# Fitting a nanobody to a Corynebacterium HD domain protein

How does a binder grip a patch of small, greasy side chains interspersed with charges? The target, an HD domain-containing protein from Corynebacterium, poses this problem at a largely helical site where alanines and valines lie beside an arginine and two aspartates. Every structure and outcome described here is computed, not measured.

Target: MNTWLATAERVARAAHADQVDKAQEPYIHHPERVARITAGITPSEEARAAAWLHDVLEDTVVTSADLRDVGIPETVIEVVELLTRGETEDIDSYIKRLRGHPLARAVKVADLVDNSSPVRLDALPAADHERLRAKYHRMWALLLDTAPAF

Starting nanobody: QVQLQESGGGLVQAGDSLRLSCAASGRTSSIYMMGWFRQAPGKEREFVAASGSNTYYADSVKGRFTISRNNAKNTVYLQMNSLKPEDTAVYYCVATELNLSRLFSYLQFYAYWGQGTQVTVSS

Folding the sequences together gives this model.
Amino acid sequence: MNTWLATAERVARAAHADQVDKAQEPYIHHPERVARITAGITPSEEARAAAWLHDVLEDTVVTSADLRDVGIPETVIEVVELLTRGETEDIDSYIKRLRGHPLARAVKVADLVDNSSPVRLDALPAADHERLRAKYHRMWALLLDTAPAF
Amino acid sequence: QVQLQESGGGLVQAGDSLRLSCAASGRTSSIYMMGWFRQAPGKEREFVAASGSNTYYADSVKGRFTISRNNAKNTVYLQMNSLKPEDTAVYYCVATELNLSRLFSYLQFYAYWGQGTQVTVSS
Repeated sequence: MNTWLATAERVARAAHADQVDKAQEPYIHHPERVARITAGITPSEEARAAAWLHDVLEDTVVTSADLRDVGIPETVIEVVELLTRGETEDIDSYIKRLRGHPLARAVKVADLVDNSSPVRLDALPAADHERLRAKYHRMWALLLDTAPAF
Repeated sequence: QVQLQESGGGLVQAGDSLRLSCAASGRTSSIYMMGWFRQAPGKEREFVAASGSNTYYADSVKGRFTISRNNAKNTVYLQMNSLKPEDTAVYYCVATELNLSRLFSYLQFYAYWGQGTQVTVSS
């Protein structure tokens, strides 16, 4: 494992250390699974590092400057920034802007595979099931739409 | 794979000085920063000081405490002057492989922790 890929894992584990997911499991298990799934999609170590870090900017005190300071490459930071949804950004705009970057797309595919698994969805309160399934179905449709309008 | 051992704690009176030491052993070449957190009875652990490429201090100890390192011995020191009853706590040595320029006060970014040494300051 190269130095900055190991650093990405360490930062993610530290930043998410006290967080839980909606099913009350340690949140770090999600970035860990996404990194594993990403490794099955692409050999890119930048994509794996970005998978570890993909929620760090959105959900923790860590900033892009902090990532730079600990030695995360700019190529990885760019992918993490693309994967970070703006506070007022609608889902369509978010997916359309990230899907053009091969590594961001690969990580987002891995993220959706993990988030939309039946085990994870069925572990959530019933009130969330239909809303989340519809959300993820729309994200899948937009992400898999790679044909330009020519 | 890094072990930290504190020493130098004890019982002192307000206004006294005390010097804490912490020796690192094991895979010490990976250590970037070393420092100190403390925990008073019934309170959360709080940042005291850290030394890496720069030195950092909590506002409550600035001017009274000085952190220093002997890199050849993999040892960090905390010189605590003008001690107050409010400084009473268990003091933990900490270390990390990360360059924590802004994140130095967040305990989750320190992978290695000592067992702690008690400092008691009586009035």

Numbering runs sequentially along each chain, without an antibody scheme. Every swap is in the nanobody, in CDR3 unless noted. Each variant is built on and compared with the baseline, the best design so far.

## Along the target's helices

Problem: Leu98 rests against target Val11, and Ser101 hydrogen-bonds to target Asp69. What does threonine in place of each do?

Solution: The variant ranks worse and has no reliable pose. Threonine may cover valine less well than leucine does, but either swap could be responsible.

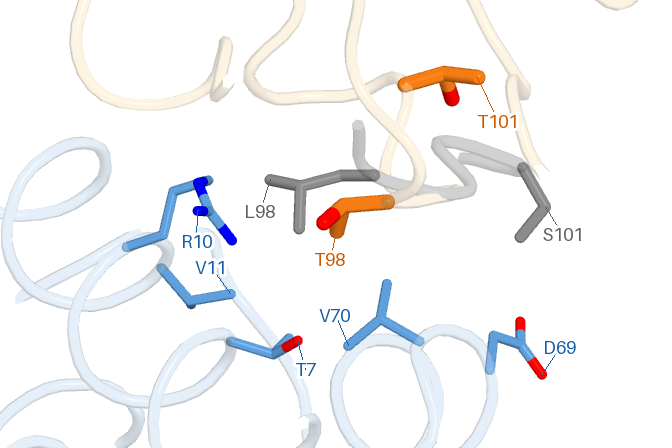
Threonines in place of Leu98 and Ser101 near target Val11 and Asp69, with old side chains gray, new ones orange and target residues blue. In every panel, a dashed line is a polar contact in that particular model; the discussion ignores those that don't recur across predictions.

Problem: Tyr106 lies against target Val61, and Phe109 against target Ala14, Ala15 and Val62. How about asparagine in place of Tyr106 and tyrosine in place of Phe109?

Solution: The predicted effect is negative, and the placement is uncertain. Both swaps add polarity, which probably suits these nonpolar partners poorly.

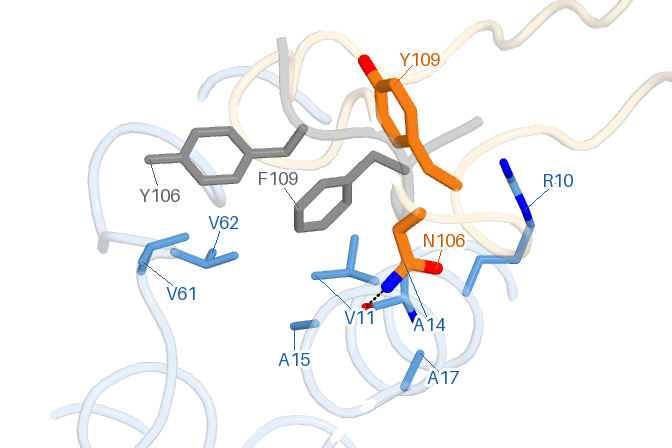
Asparagine in place of Tyr106 and tyrosine in place of Phe109, near target Ala14, Ala15, Val61 and Val62.

Problem: Glu97 grazes target Arg10, and Asn99 hydrogen-bonds to the backbone of target Asp69. What follows from aspartate in place of Glu97 and glutamine in place of Asn99?

Solution: This variant scores above the baseline and replaces it. Asp97 forms a salt bridge with target Arg10, while Gln99 only brushes target Asp69 and Val70. The new charge pair may outweigh the lost hydrogen bond.

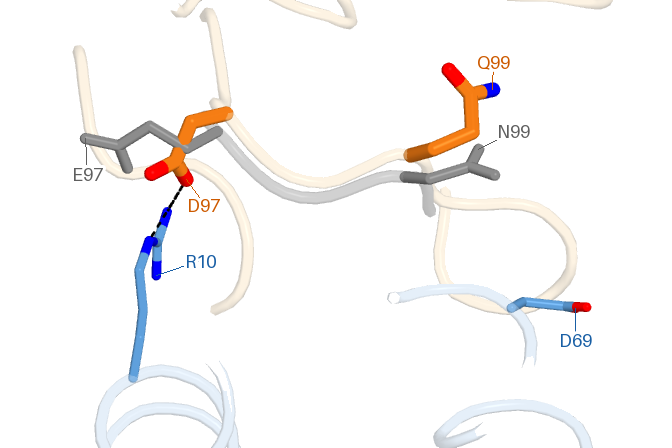
Aspartate in place of Glu97 and glutamine in place of Asn99, with target Arg10 and Asp69.

Problem: Met33, in CDR1, has no lasting target contact, while Ser101 hydrogen-bonds to target Asp69. What of asparagine in place of Met33 and lysine in place of Ser101?

Solution: The pair ranks far better, and both swaps are kept. Asn33 also lacks a steady contact, while Lys101 lies against target Asp69. Charge attraction plausibly helps, though the two contributions cannot be separated here.

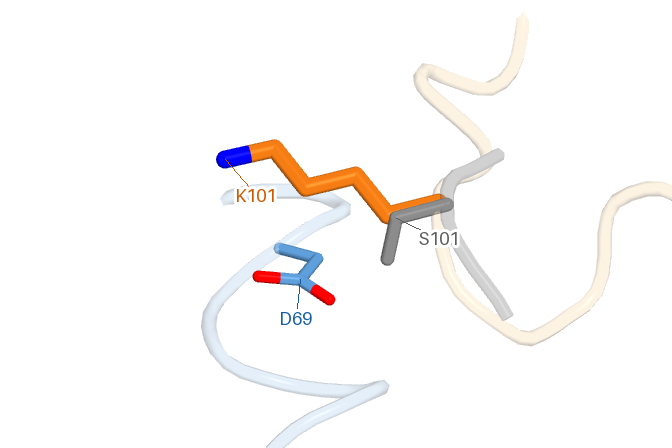
Lysine in place of Ser101, beside target Asp69.

Problem: Asp97 pairs with target Arg10, and Leu103 leans on target Asp66. How does glutamate in place of Asp97 fare with glycine in place of Leu103?

Solution: It scores far below the baseline, with no dependable pose. Glycine may loosen the loop as well as lose packing, and the longer acid may miss the salt bridge.

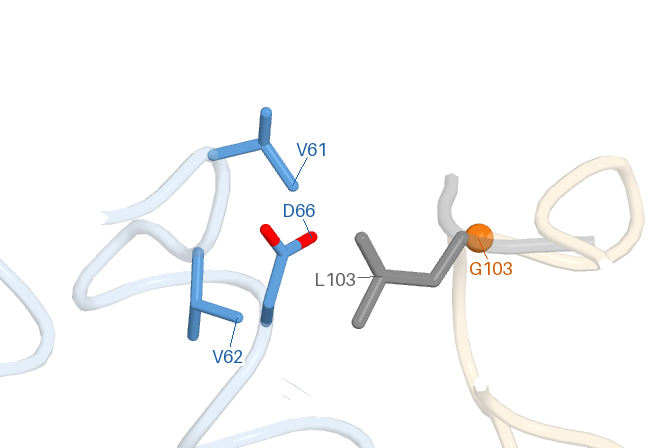
Glycine in place of Leu103, laid onto the earlier pose near target Val61, Val62 and Asp66.

Problem: Lys101 touches target Asp69, while Arg102 makes a salt bridge to target Asp66 and a hydrogen bond to target Val61's backbone. What about arginine in place of Lys101 and isoleucine in place of Arg102?

Solution: A much weaker binder is expected, and no clear pose emerges. Isoleucine can make neither polar contact, a likely cause, although Arg101 may contribute.

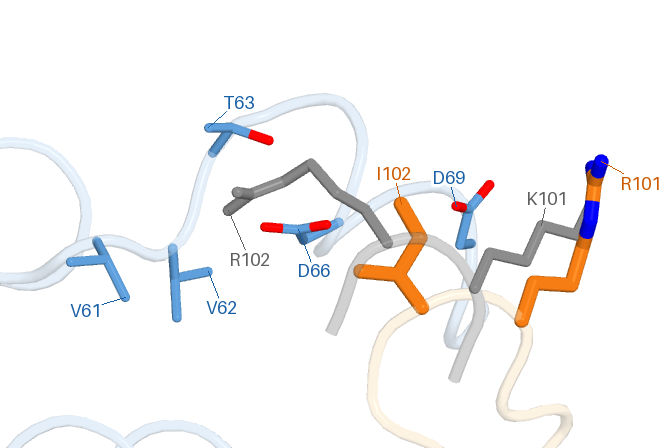
Arginine in place of Lys101 and isoleucine in place of Arg102, near target Val61, Asp66 and Asp69.

## The nonpolar patch and its borders

Problem: Phe109 covers target Ala14, Ala15 and Val62. What happens with arginine in place of Phe109?

Solution: The predicted effect is strongly negative, leaving the pose unresolved. A charge is probably costly to bury where the ring sits.

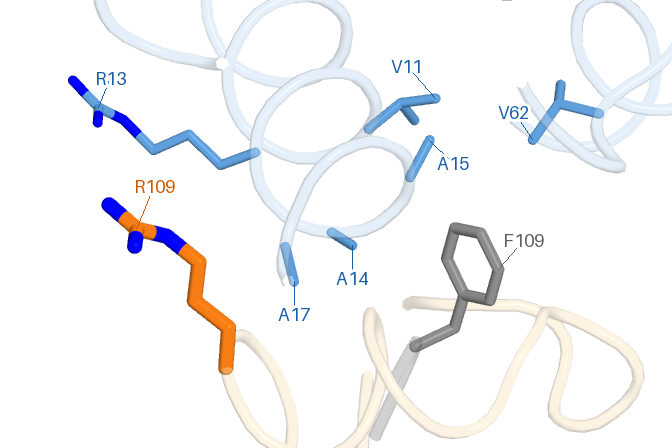
Arginine in place of Phe109, overlaid on the earlier pose near target Ala14, Ala15 and Val62.

Problem: Thr96 just reaches target Arg10. How does tyrosine in place of Thr96 compare?

Solution: It ranks far worse and cannot be placed reliably. So faint an original contact explains little; perhaps the ring crowds the loop's base.

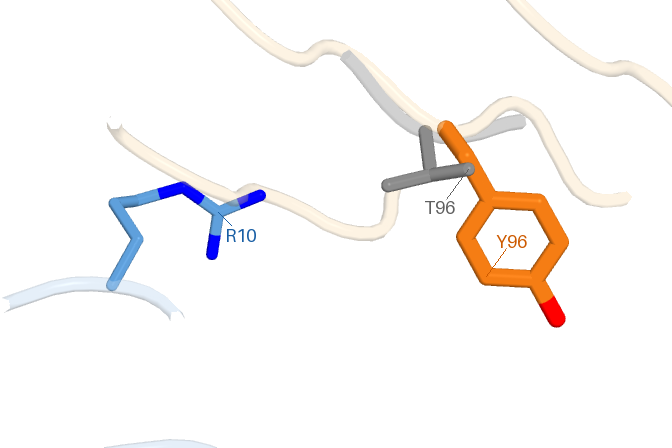
Tyrosine in place of Thr96, overlaid on the earlier pose beside target Arg10.

Problem: Arg102 links target Val61 and Asp66, and Gln108 rests on target Ala14. What comes of tyrosine in place of Arg102 and phenylalanine in place of Gln108?

Solution: The variant underperforms heavily in silico, without a trustworthy pose. Losing the salt bridge could account for this, so phenylalanine's own effect remains unknown.

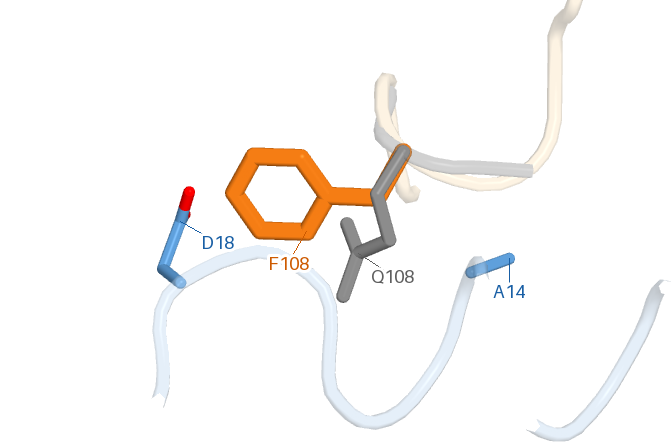
Phenylalanine in place of Gln108, laid onto the earlier pose near target Ala14 and Asp18.

Problem: Leu103 sits against target Asp66, and Tyr106 against target Val61. What results from alanine in place of Leu103 and valine in place of Tyr106?

Solution: This is expected to be a far weaker binder, and its position on the target is unclear. Both side chains shrink, so either may leave a gap in the interface.

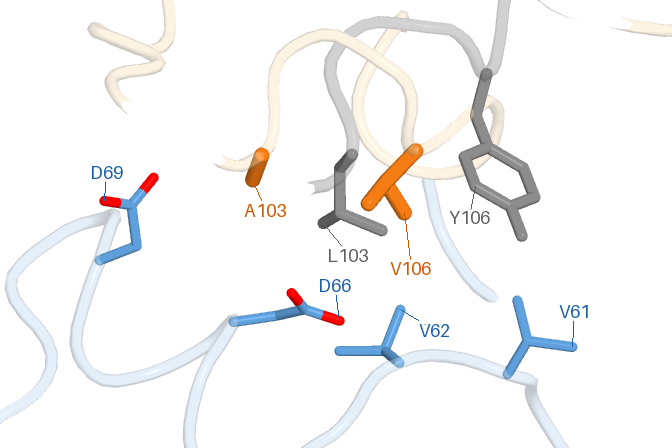
Alanine in place of Leu103 and valine in place of Tyr106, near target Val61 and Asp66.

Problem: Leu98 meets target Val11, and Phe109 meets target Ala14, Ala15 and Val62. What do valine in place of Leu98 and aspartate in place of Phe109 bring?

Solution: They score far below the baseline, with uncertain geometry. Charge at position 109 may again be unwelcome, and valine may fall short of its partner.

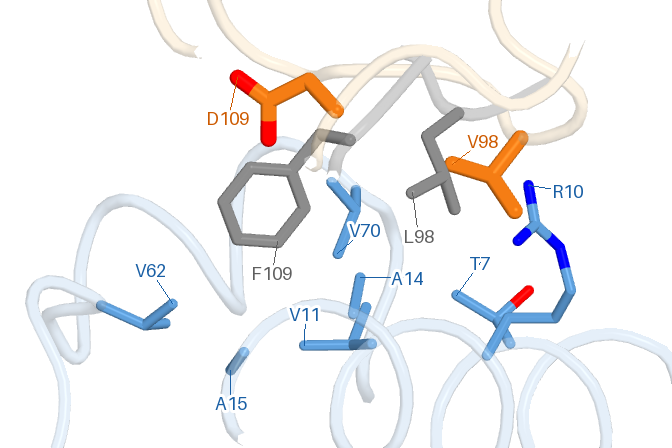
Valine in place of Leu98 and aspartate in place of Phe109, laid onto the earlier pose near target Val11, Ala14, Ala15 and Val62.

## Around the target's aspartates and neighboring valines

Problem: Arg102 bonds to target Asp66 and the backbone of target Val61, a residue that Tyr106 also touches. What is the effect of isoleucine in place of Arg102 and lysine in place of Tyr106?

Solution: The predicted effect is sharply negative, and no pose is convincing. Removing arginine's polar bonds and setting a charge beside a valine could each be costly.

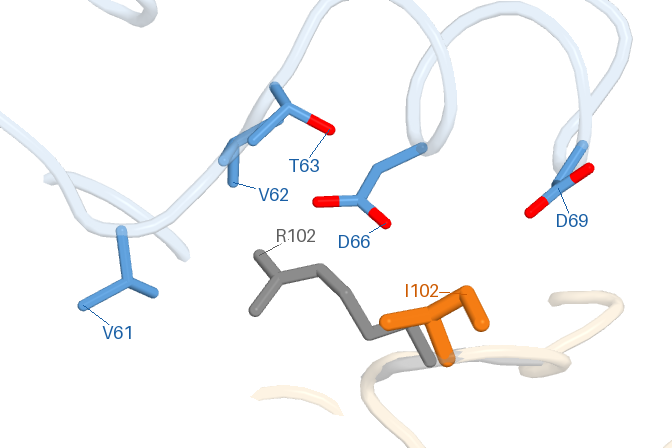
Isoleucine in place of Arg102, overlaid on the earlier pose near target Val61 and Asp66.

Problem: Arg102 holds both target Asp66 and the backbone of target Val61. How does lysine in place of Arg102 do?

Solution: It ranks far worse, despite keeping the positive charge. Lys102 only grazes target Asp66 and makes no hydrogen bond to target Val61, and a new contact between Leu103 and target Val62 does not compensate. Arginine's broad guanidinium group, with several hydrogen-bond donors, seems necessary to engage both partners at once.

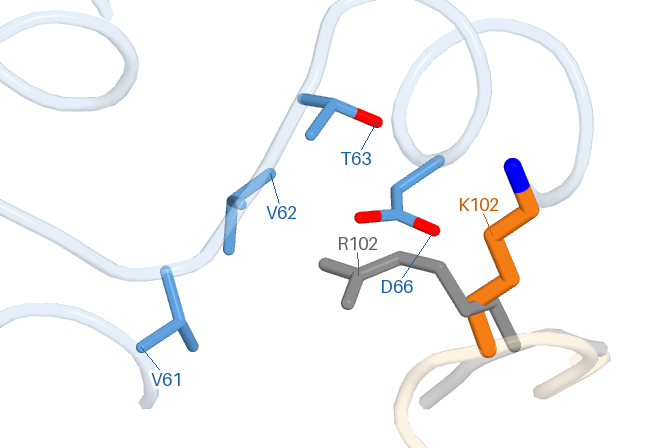
Lysine in place of Arg102, near target Val61, Val62 and Asp66.

Problem: Tyr106 presses against target Val61. What does phenylalanine in place of Tyr106 do?

Solution: The predicted effect is about neutral, and the baseline keeps its tyrosine. Phe106 makes the same contact, suggesting that the ring does the work and the hydroxyl adds little.

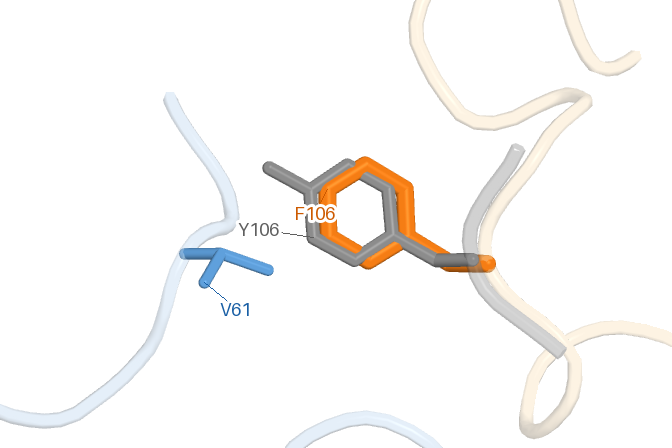
Phenylalanine in place of Tyr106, beside target Val61.

Problem: Lys101 lies alongside target Asp69. Where does histidine in place of Lys101 rank?

Solution: It underperforms the baseline in silico. His101 still rests on target Asp69, but histidine is mostly uncharged at neutral pH and probably attracts the acid less.

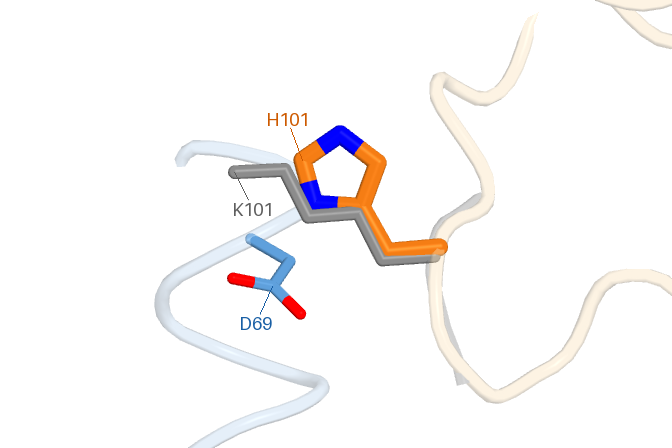
Histidine in place of Lys101, beside target Asp69.

Problem: Leu100 has no consistent contact with the target. What happens with isoleucine in place of Leu100?

Solution: The variant is expected to be a stronger binder and becomes the baseline. Ile100 lightly brushes target Val70, too little contact to explain the gain clearly. Its branching close to the backbone may help shape the loop.

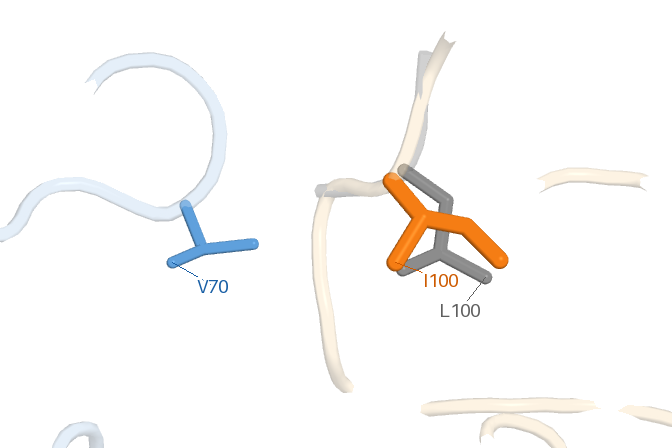
Isoleucine in place of Leu100, near target Val70.

## The whole interface

The best design carries Asn33, Asp97, Gln99, Ile100 and Lys101. It ranks far better than the starting nanobody, and its interface is predicted with confidence.

Final nanobody: QVQLQESGGGLVQAGDSLRLSCAASGRTSSIYNMGWFRQAPGKEREFVAASGSNTYYADSVKGRFTISRNNAKNTVYLQMNSLKPEDTAVYYCVATDLQIKRLFSYLQFYAYWGQGTQVTVSS

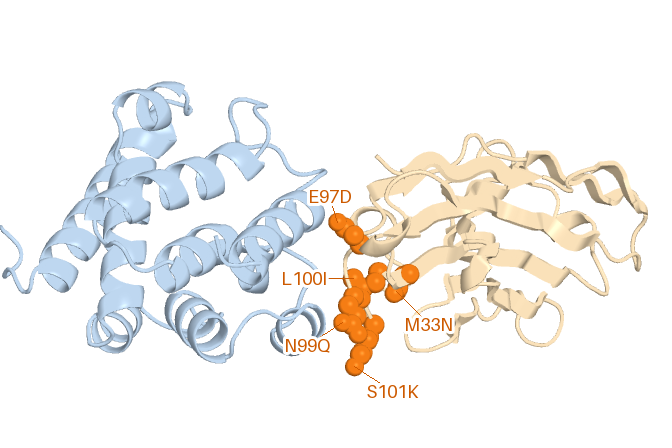
The final complex, with the target pale blue, the nanobody pale orange and the side chains that differ from the start as orange spheres.

The predictions favor a CDR3 that matches the target's charges. A short acid at binder position 97 pairs with target Arg10, and lysine at 101 forms a salt bridge with target Asp69 in the final model. Arginine at 102 joins target Asp66 to the backbone of target Val61, a role that even lysine does not fill.

They also favor generous nonpolar cover: phenylalanine at 109 over target Ala14, Ala15 and Val62, and tyrosine or phenylalanine at 106 against target Val61. Leu98 on target Val11, Leu103 on target Asp66 and Gln108 on target Ala14 complete the modelled interface, though none is varied alone. At its edge, isoleucine at 100 is preferred to leucine.

The computed results argue against charge at binder position 109, any replacement tried for Arg102, histidine at 101 and a bulky ring at 96. Less directly, they discourage smaller side chains at 98, 103 and 106.